The binder covered a largely helical face of a DUF2383 domain-containing protein from Corynebacterium. Small and hydrophobic side chains made up much of this surface, with lysines and arginines among them.

Target sequence: MTDLKSTLTGANRDAVVSDMAAFIESSVSGLSGFTGMAIKGAVGAARKADQNVISKGVNRLLPEFADALDPHWRSYRENGAHSGFGDYLEEHHTEVTDSILAVADRNADSIDQPAVAKVYSSVRGKLTGIINDHLGGLGSVIEKHAA

Starting sequence of the 94-residue minibinder: DDADEEAKEKFDIIVLKIFFFYFLIKFAGLEPSSDVIDDFLSELPDSFRSLRDELDDDDELEDVADFLDDLKDERKKAESVDDFMAAIFRRIRR

A model of the two together, with the target as the first chain:
Amino acid sequence: MTDLKSTLTGANRDAVVSDMAAFIESSVSGLSGFTGMAIKGAVGAARKADQNVISKGVNRLLPEFADALDPHWRSYRENGAHSGFGDYLEEHHTEVTDSILAVADRNADSIDQPAVAKVYSSVRGKLTGIINDHLGGLGSVIEKHAA
Amino acid sequence: DDADEEAKEKFDIIVLKIFFFYFLIKFAGLEPSSDVIDDFLSELPDSFRSLRDELDDDDELEDVADFLDDLKDERKKAESVDDFMAAIFRRIRR
């Protein structure tokens, strides 16, 4: 079985990045509450620097993200009792979200500043909830390109 | 108690905004212009500095108020977004 990173970062990489960025943009636009308003504001400000900020971020993180999801993709493909990868991710949300947050943890830690770690730790719990709420759509985007 | 809870809520919103702005810029590999940084900073509430002076009952709140004051100073000095953010991250640590 070809690994998920090779599949998503091969000839179809631009289409994967485009669909994932659109999914993230749609997800952000649907966020509510003070957390949602803060994230929307941050995205708006970052787009003033480059309107493609989300797709550029997706492109840079895609290999690491694909590696994090690869064990879950393999288990889904080997145990085909689910109607789709999105349903699989939702059913296994604790392990899946932990895998995704491990990517965020490493990227925050790579800055190697205690002050960044403190700020990230105060944000991390809010990331957990957002990730859990969007696993269905995430799985659909990945399966579109990896199936 | 109510004023303390409101101050913590404003702090969380400001921290979340700064964090996501920085990490979006950083992960996308961008160097925003001074105008973009100025626009971002202008969206942070000016009233938060005044609130710090009246709500000195939480070390984290005081640290954020000092941090926001430092943002204005570091922005005047900075020649790039990386210089600005490096200085800011040093000041977040207390």

Structures and changes in binding all came from computation, and none was measured. The binder's first helix lay along the target, flanked by its second and fifth. Each candidate carried replacements in the binder and was compared with the reference, the best design up to that point.

The first candidate combined L16T, L24I and L30V. In the first helix, L16 had touched target T35, A38, V123 and K126, and L24 target A42, V43 and A46. Loop residue L30 had met target D50 and V53. Scoring predicted a gain in affinity, and this became the reference. T16 kept A38 and K126, I24 traded A42 for V53, and V30 traded V53 for A49. Binder D12 gained a salt bridge to target K126, perhaps given room by the smaller threonine, although no replacement could be credited alone.

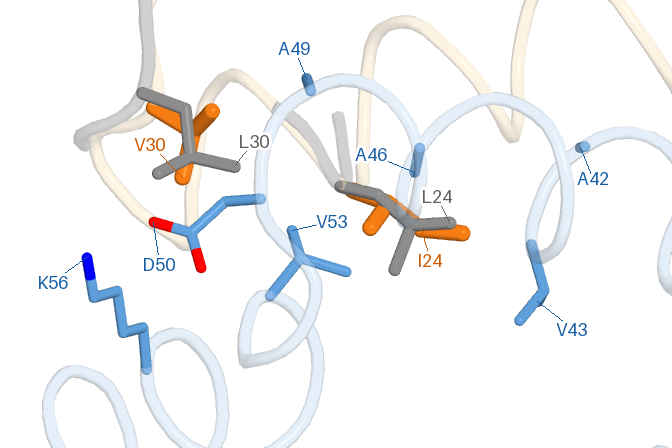
L24I and L30V near target A46, D50 and V53, with old side chains gray, new ones orange and target residues blue. Each close-up shows one of several predicted models, with close polar atoms joined by dashes; some don't hold up in repeat predictions, and the text doesn't count them.

Next came F19V, V36W and F89N. F19 had rested on target V119, Y120 and V123, second-helix V36 on K48 and A49, and fifth-helix F89 on A115, V116 and V119. The change was predicted to hurt binding badly and was dropped. V19 no longer reached Y120 or V123, W36 found no stable partner, and N89 hydrogen-bonded to target Q113 and the A115 backbone. Those bonds probably could not repay the loss of aromatic cover over the target's valines.

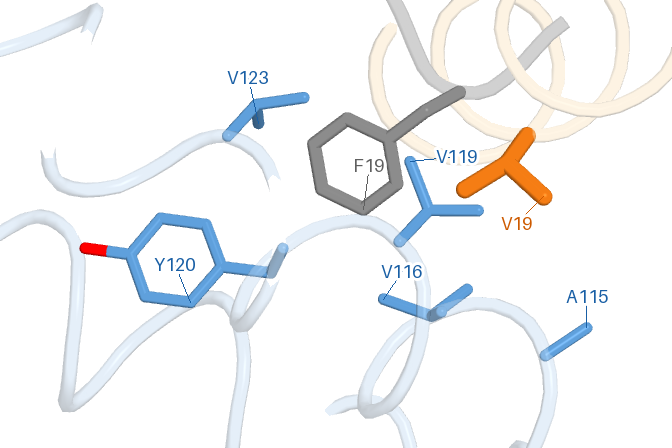
F19V beside target V119, Y120 and V123.

I13V and L51F altered first-helix and third-helix residues that both leaned on target F34. The short version was likely no change in binding, so the reference stayed. Both new side chains still met F34, suggesting that this contact accepted hydrophobic partners of different sizes.

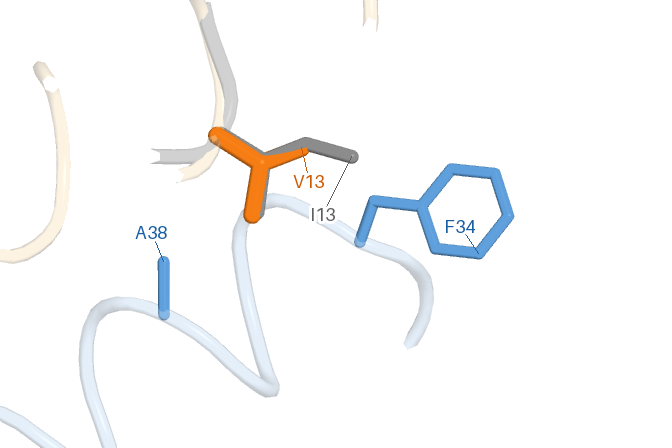
I13V beside target F34 and A38.

V15A, F21K and Y22L all fell in the first helix. V15 had grazed target V119, F21 had covered A42, A45 and A46, and Y22 had met I111 and V116. Affinity was estimated to be far below the reference's, and the candidate was set aside. No reliable complex emerged, leaving no contacts to read. A charged lysine facing an alanine patch was a plausible cause, but the other replacements also removed hydrophobic surface.

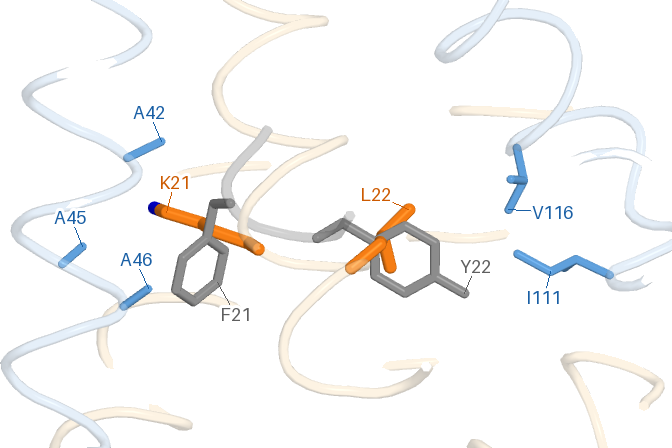
F21K and Y22L with target A42, A45, A46, I111 and V116.

Another candidate joined F19W, A28Y and E54M. F19 had lain on target V119, Y120 and V123, A28 had sat against V53 and K56, and third-helix E54 had brushed F34. Scored against the target, it showed a large predicted loss in affinity and was not kept. W19 retained its partners and added V116, and M54 settled on F34. Y28, however, lost V53 and only skimmed K56 and R60, hinting that a ring did not fit where the alanine had nestled.

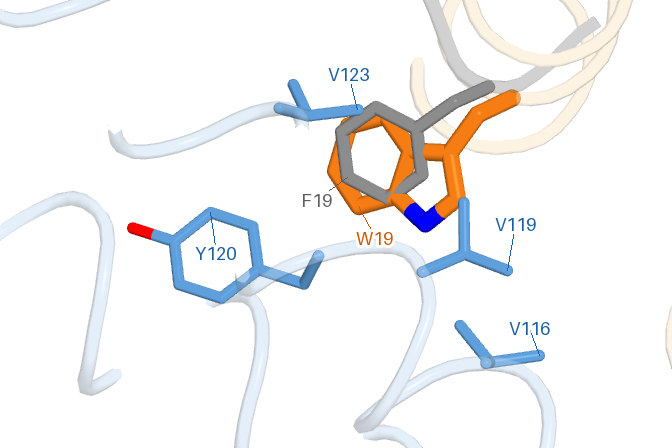
F19W among target V116, V119, Y120 and V123.

F20Y, F40W and A86E followed. F20 had contacted target I39, V123 and L127, second-helix F40 had covered A45, and fifth-helix A86 had lightly met Q113 and A115. The change was expected to hurt binding, and the reference stood. Y20 and W40 kept the old partners, and E86 still brushed Q113. Binder D12 and T16 both lost target K126, which may have mattered, but the contacts did not reveal which replacement was responsible.

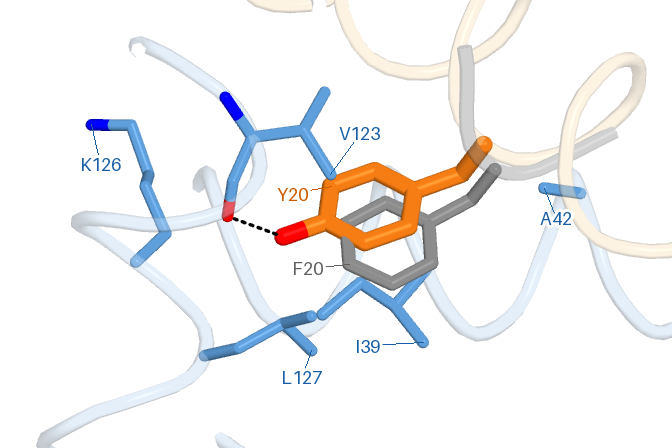
F20Y near target I39, V123 and L127.

I13V was then paired with F89M. I13 had touched target F34, and F89 had spanned A115, V116 and V119. Binding was predicted to be about the same, and neither was adopted. Both kept their partners. Methionine apparently supplied the nonpolar cover at position 89 that asparagine had lacked.

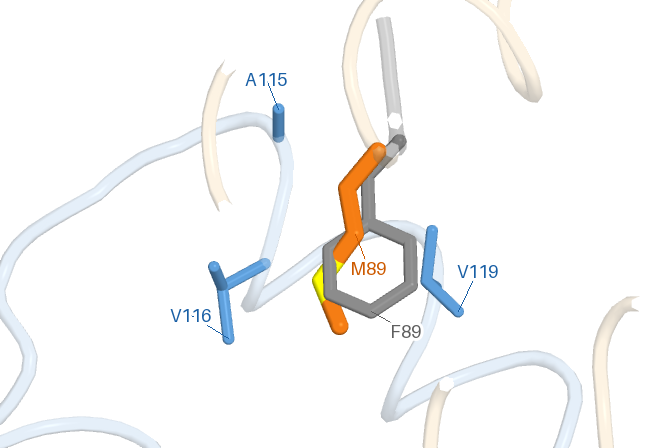
F89M against target A115, V116 and V119.

V15I, F27M and A28E came together. V15 had just reached target V119, and A28 had met V53 and K56. F27 had lain against target N107 and I111, its backbone hydrogen-bonded to R60. The estimated affinity was much lower than the reference's, and the candidate was discarded. I15 sat more fully on V119, M27 preserved the old contacts, and E28 added a hydrogen bond to the target's G57 backbone. The contacts explained little, but both larger residues tried at position 28 had now accompanied steep losses, suggesting limited room.

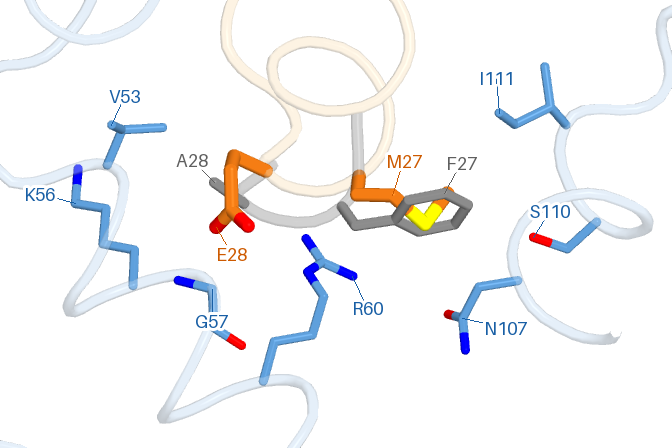
F27M and A28E near target V53, K56, R60, N107 and I111.

The next candidate carried V30H and V36W. V30 had touched target A49 and D50, and V36 target K48 and A49. Scoring predicted a large loss in affinity, so the reference was retained. H30 kept only D50 and W36 only A49, while binder F40 came off target A45. Both candidates with W36 had fared badly, so its bulk may have displaced the second helix, though it was never tested alone.

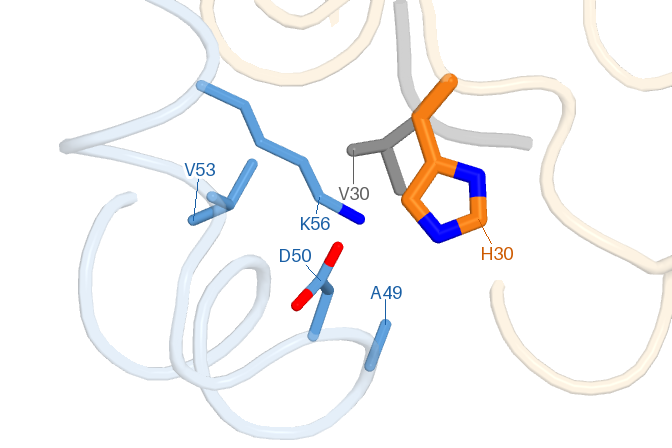
V30H beside target A49, D50 and V53.

E5R, I25L and F27M were all first-helix replacements. E5 had no lasting target contact, I25 had touched target A46, and F27 had met R60, N107 and I111. The change was modelled as neutral for binding and was not carried forward. R5 stayed free, L25 kept A46, and M27 traded I111 for L61. Methionine thus seemed acceptable here, which pointed to A28E or V15I in the earlier loss.

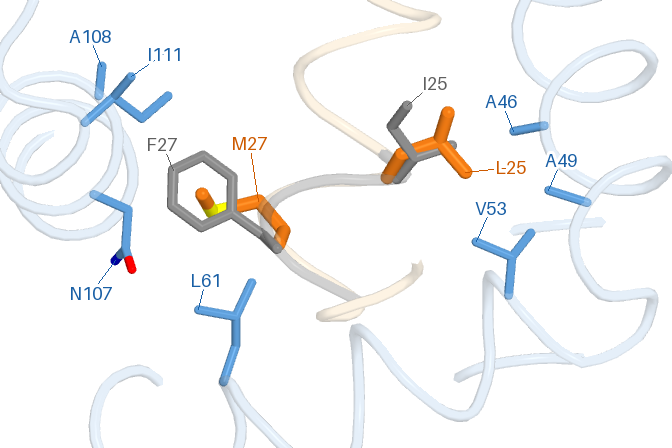
F27M and I25L with target A46, L61, N107 and I111.

Then came I24Q, F27Y and L51F. I24 had rested on target V43, A46 and V53, F27 had met R60, N107 and I111, and L51 had touched F34. The forecast was much worse binding, and the candidate was dropped. The complex could not be modelled with confidence. Since L51F had been tolerated before, suspicion fell on the glutamine amide or the tyrosine hydroxyl, either of which might have been buried without a partner.

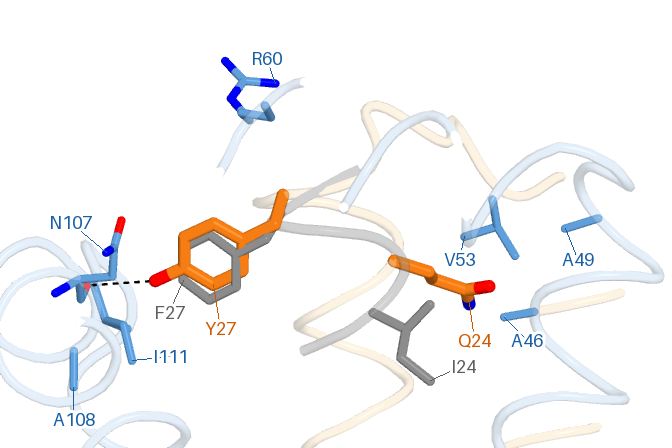
F27Y and I24Q near target A46, V53, R60, N107 and I111.

K17Y, F27M and E43D were tried together. First-helix K17 had lain along target A38, G41 and A42, F27 had met R60, N107 and I111, and second-helix E43 had formed a salt bridge with K48. Affinity was estimated to be higher than the reference's, and this candidate took its place. Y17 kept the lysine's partners and hydrogen-bonded to the G41 backbone, M27 again traded I111 for L61, and D43 lost the salt bridge. A flat ring suits a surface of glycine and alanine, making K17Y a plausible but unproven source of the gain.

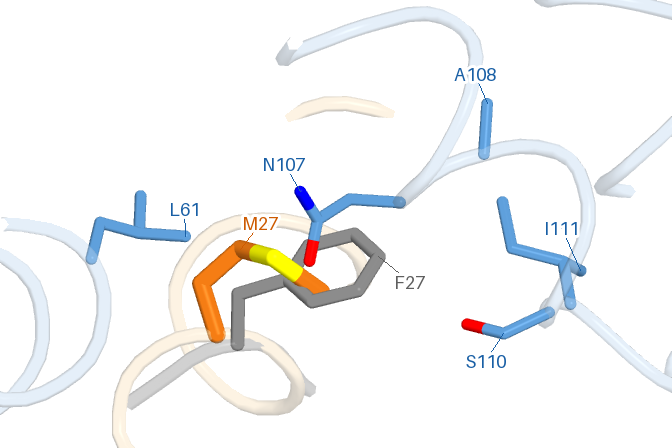
F27M beside target L61, N107 and I111.

A86F and R93V lay toward the binder's C-terminus. A86 had grazed target A115, and loop residue R93 had no consistent partner. Scoring predicted essentially no change in affinity, and the reference remained. F86 reached target I111, Q113 and V116, and V93 met A115 and K118. Binder Y22 and K26, however, lost their hold on the residues F86 now touched, so the ring may merely have displaced its neighbours.

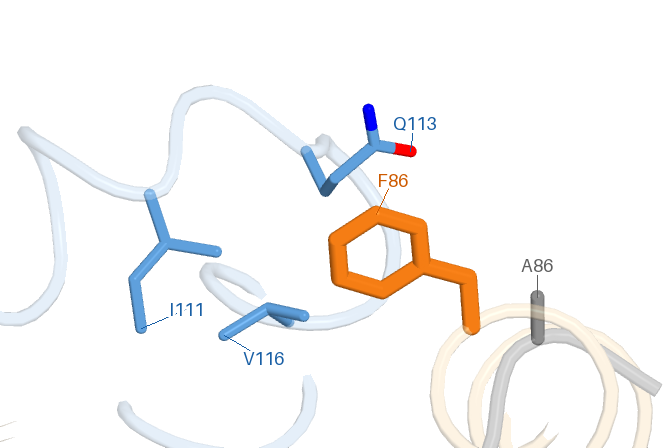
A86F near target I111, Q113 and V116, with the old binder laid onto the new pose.

S47V, R52E and L55I followed. Third-helix S47 and R52 had made no regular target contact, while loop residue L55 had touched target M37. The change was predicted to hurt binding and was left behind. None of the new residues held the target. Losing M37 may have contributed, as may effects on the binder's own fold that the contacts could not show.

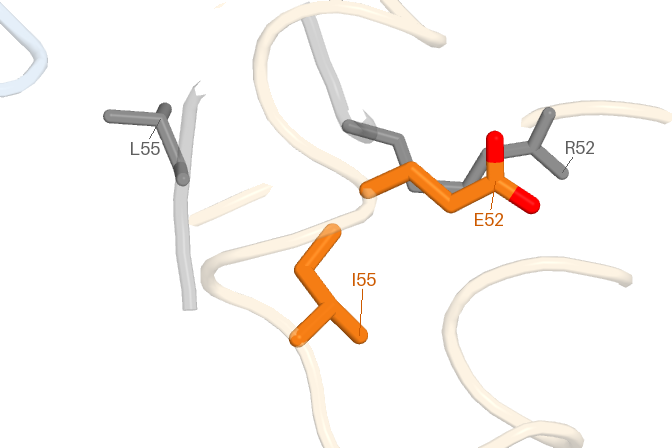
L55I and R52E, with the old binder laid onto the new pose and no target residue close enough to draw.

F20Y returned alongside F40M. F20 had contacted target I39, V123 and L127, and F40 had covered A45. The short version was likely better binding, and this became the reference. Y20 gave up I39 but hydrogen-bonded to the V123 backbone, and M40 kept A45. That bond had been absent when F20Y accompanied F40W and A86E, so any benefit of tyrosine seemed to depend on context. Flexible methionine may also have suited position 40 better than a bulky ring.

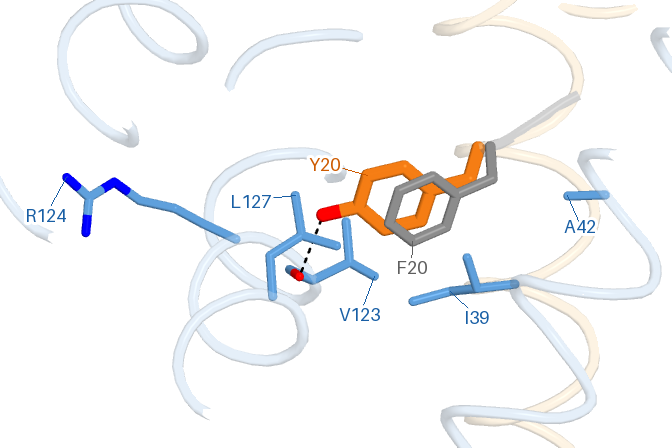
F20Y near target I39, V123, R124 and L127.

K8E was combined with A86F. First-helix K8 had no settled target contact, and A86 had brushed target Q113. The estimated affinity was lower than the reference's, and neither replacement was kept. E8 stayed free, while F86 again reached target I111, Q113 and V116 as binder K26 lost I111. The ring once more brought no evident benefit, though the charge reversal could equally have caused the decline.

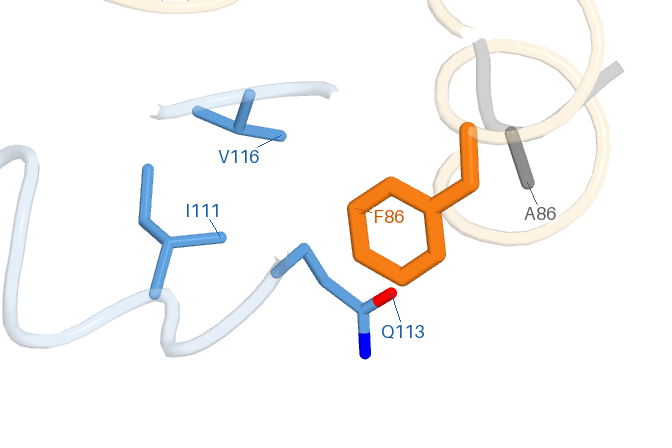
A86F beside target I111, Q113 and V116.

The best design overall carried L16T, K17Y, F20Y, L24I, F27M, L30V, F40M and E43D. It was predicted to bind far better than the start, with a confidently modelled interface in which binder D43 did form a salt bridge with target K48.

Final sequence: DDADEEAKEKFDIIVTYIFYFYFIIKMAGVEPSSDVIDDMLSDLPDSFRSLRDELDDDDELEDVADFLDDLKDERKKAESVDDFMAAIFRRIRR

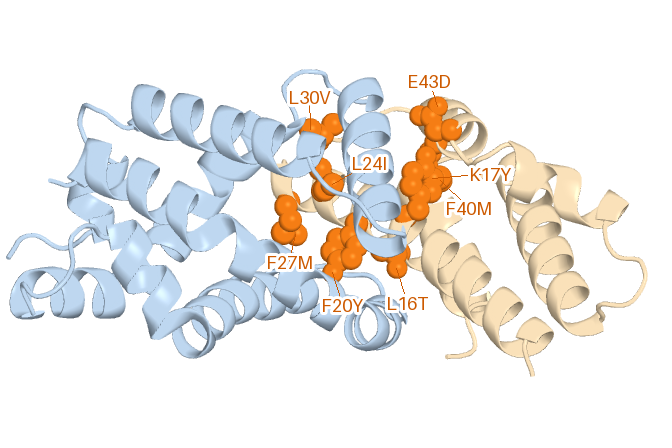
The whole final complex, with the target pale blue, the binder pale orange and side chains that differ from the start as orange spheres.

The predictions favored a largely hydrophobic first helix as the core of the interface, although replacements were always tested in groups. Aromatic side chains suited binder positions 17 and 21 over the target's G41 to A46 stretch, and positions 19 and 20 against V119, Y120, V123 and L127. Isoleucine suited position 24, methionine or phenylalanine position 27, and alanine position 28 beside target V53 and K56. Threonine at 16 and aspartate at 12 served target K126.

Around this core, the predictions favored compact valines at binder positions 30 and 36, methionine at 40 over target A45, and a sizeable nonpolar residue at 89 over A115, V116 and V119. They argued against polar or charged replacements at 21, 24 and 89, shrinking 19, and adding bulk at 28, 30 or 36. Extra contacts alone, as with phenylalanine at 86, did not raise predicted affinity.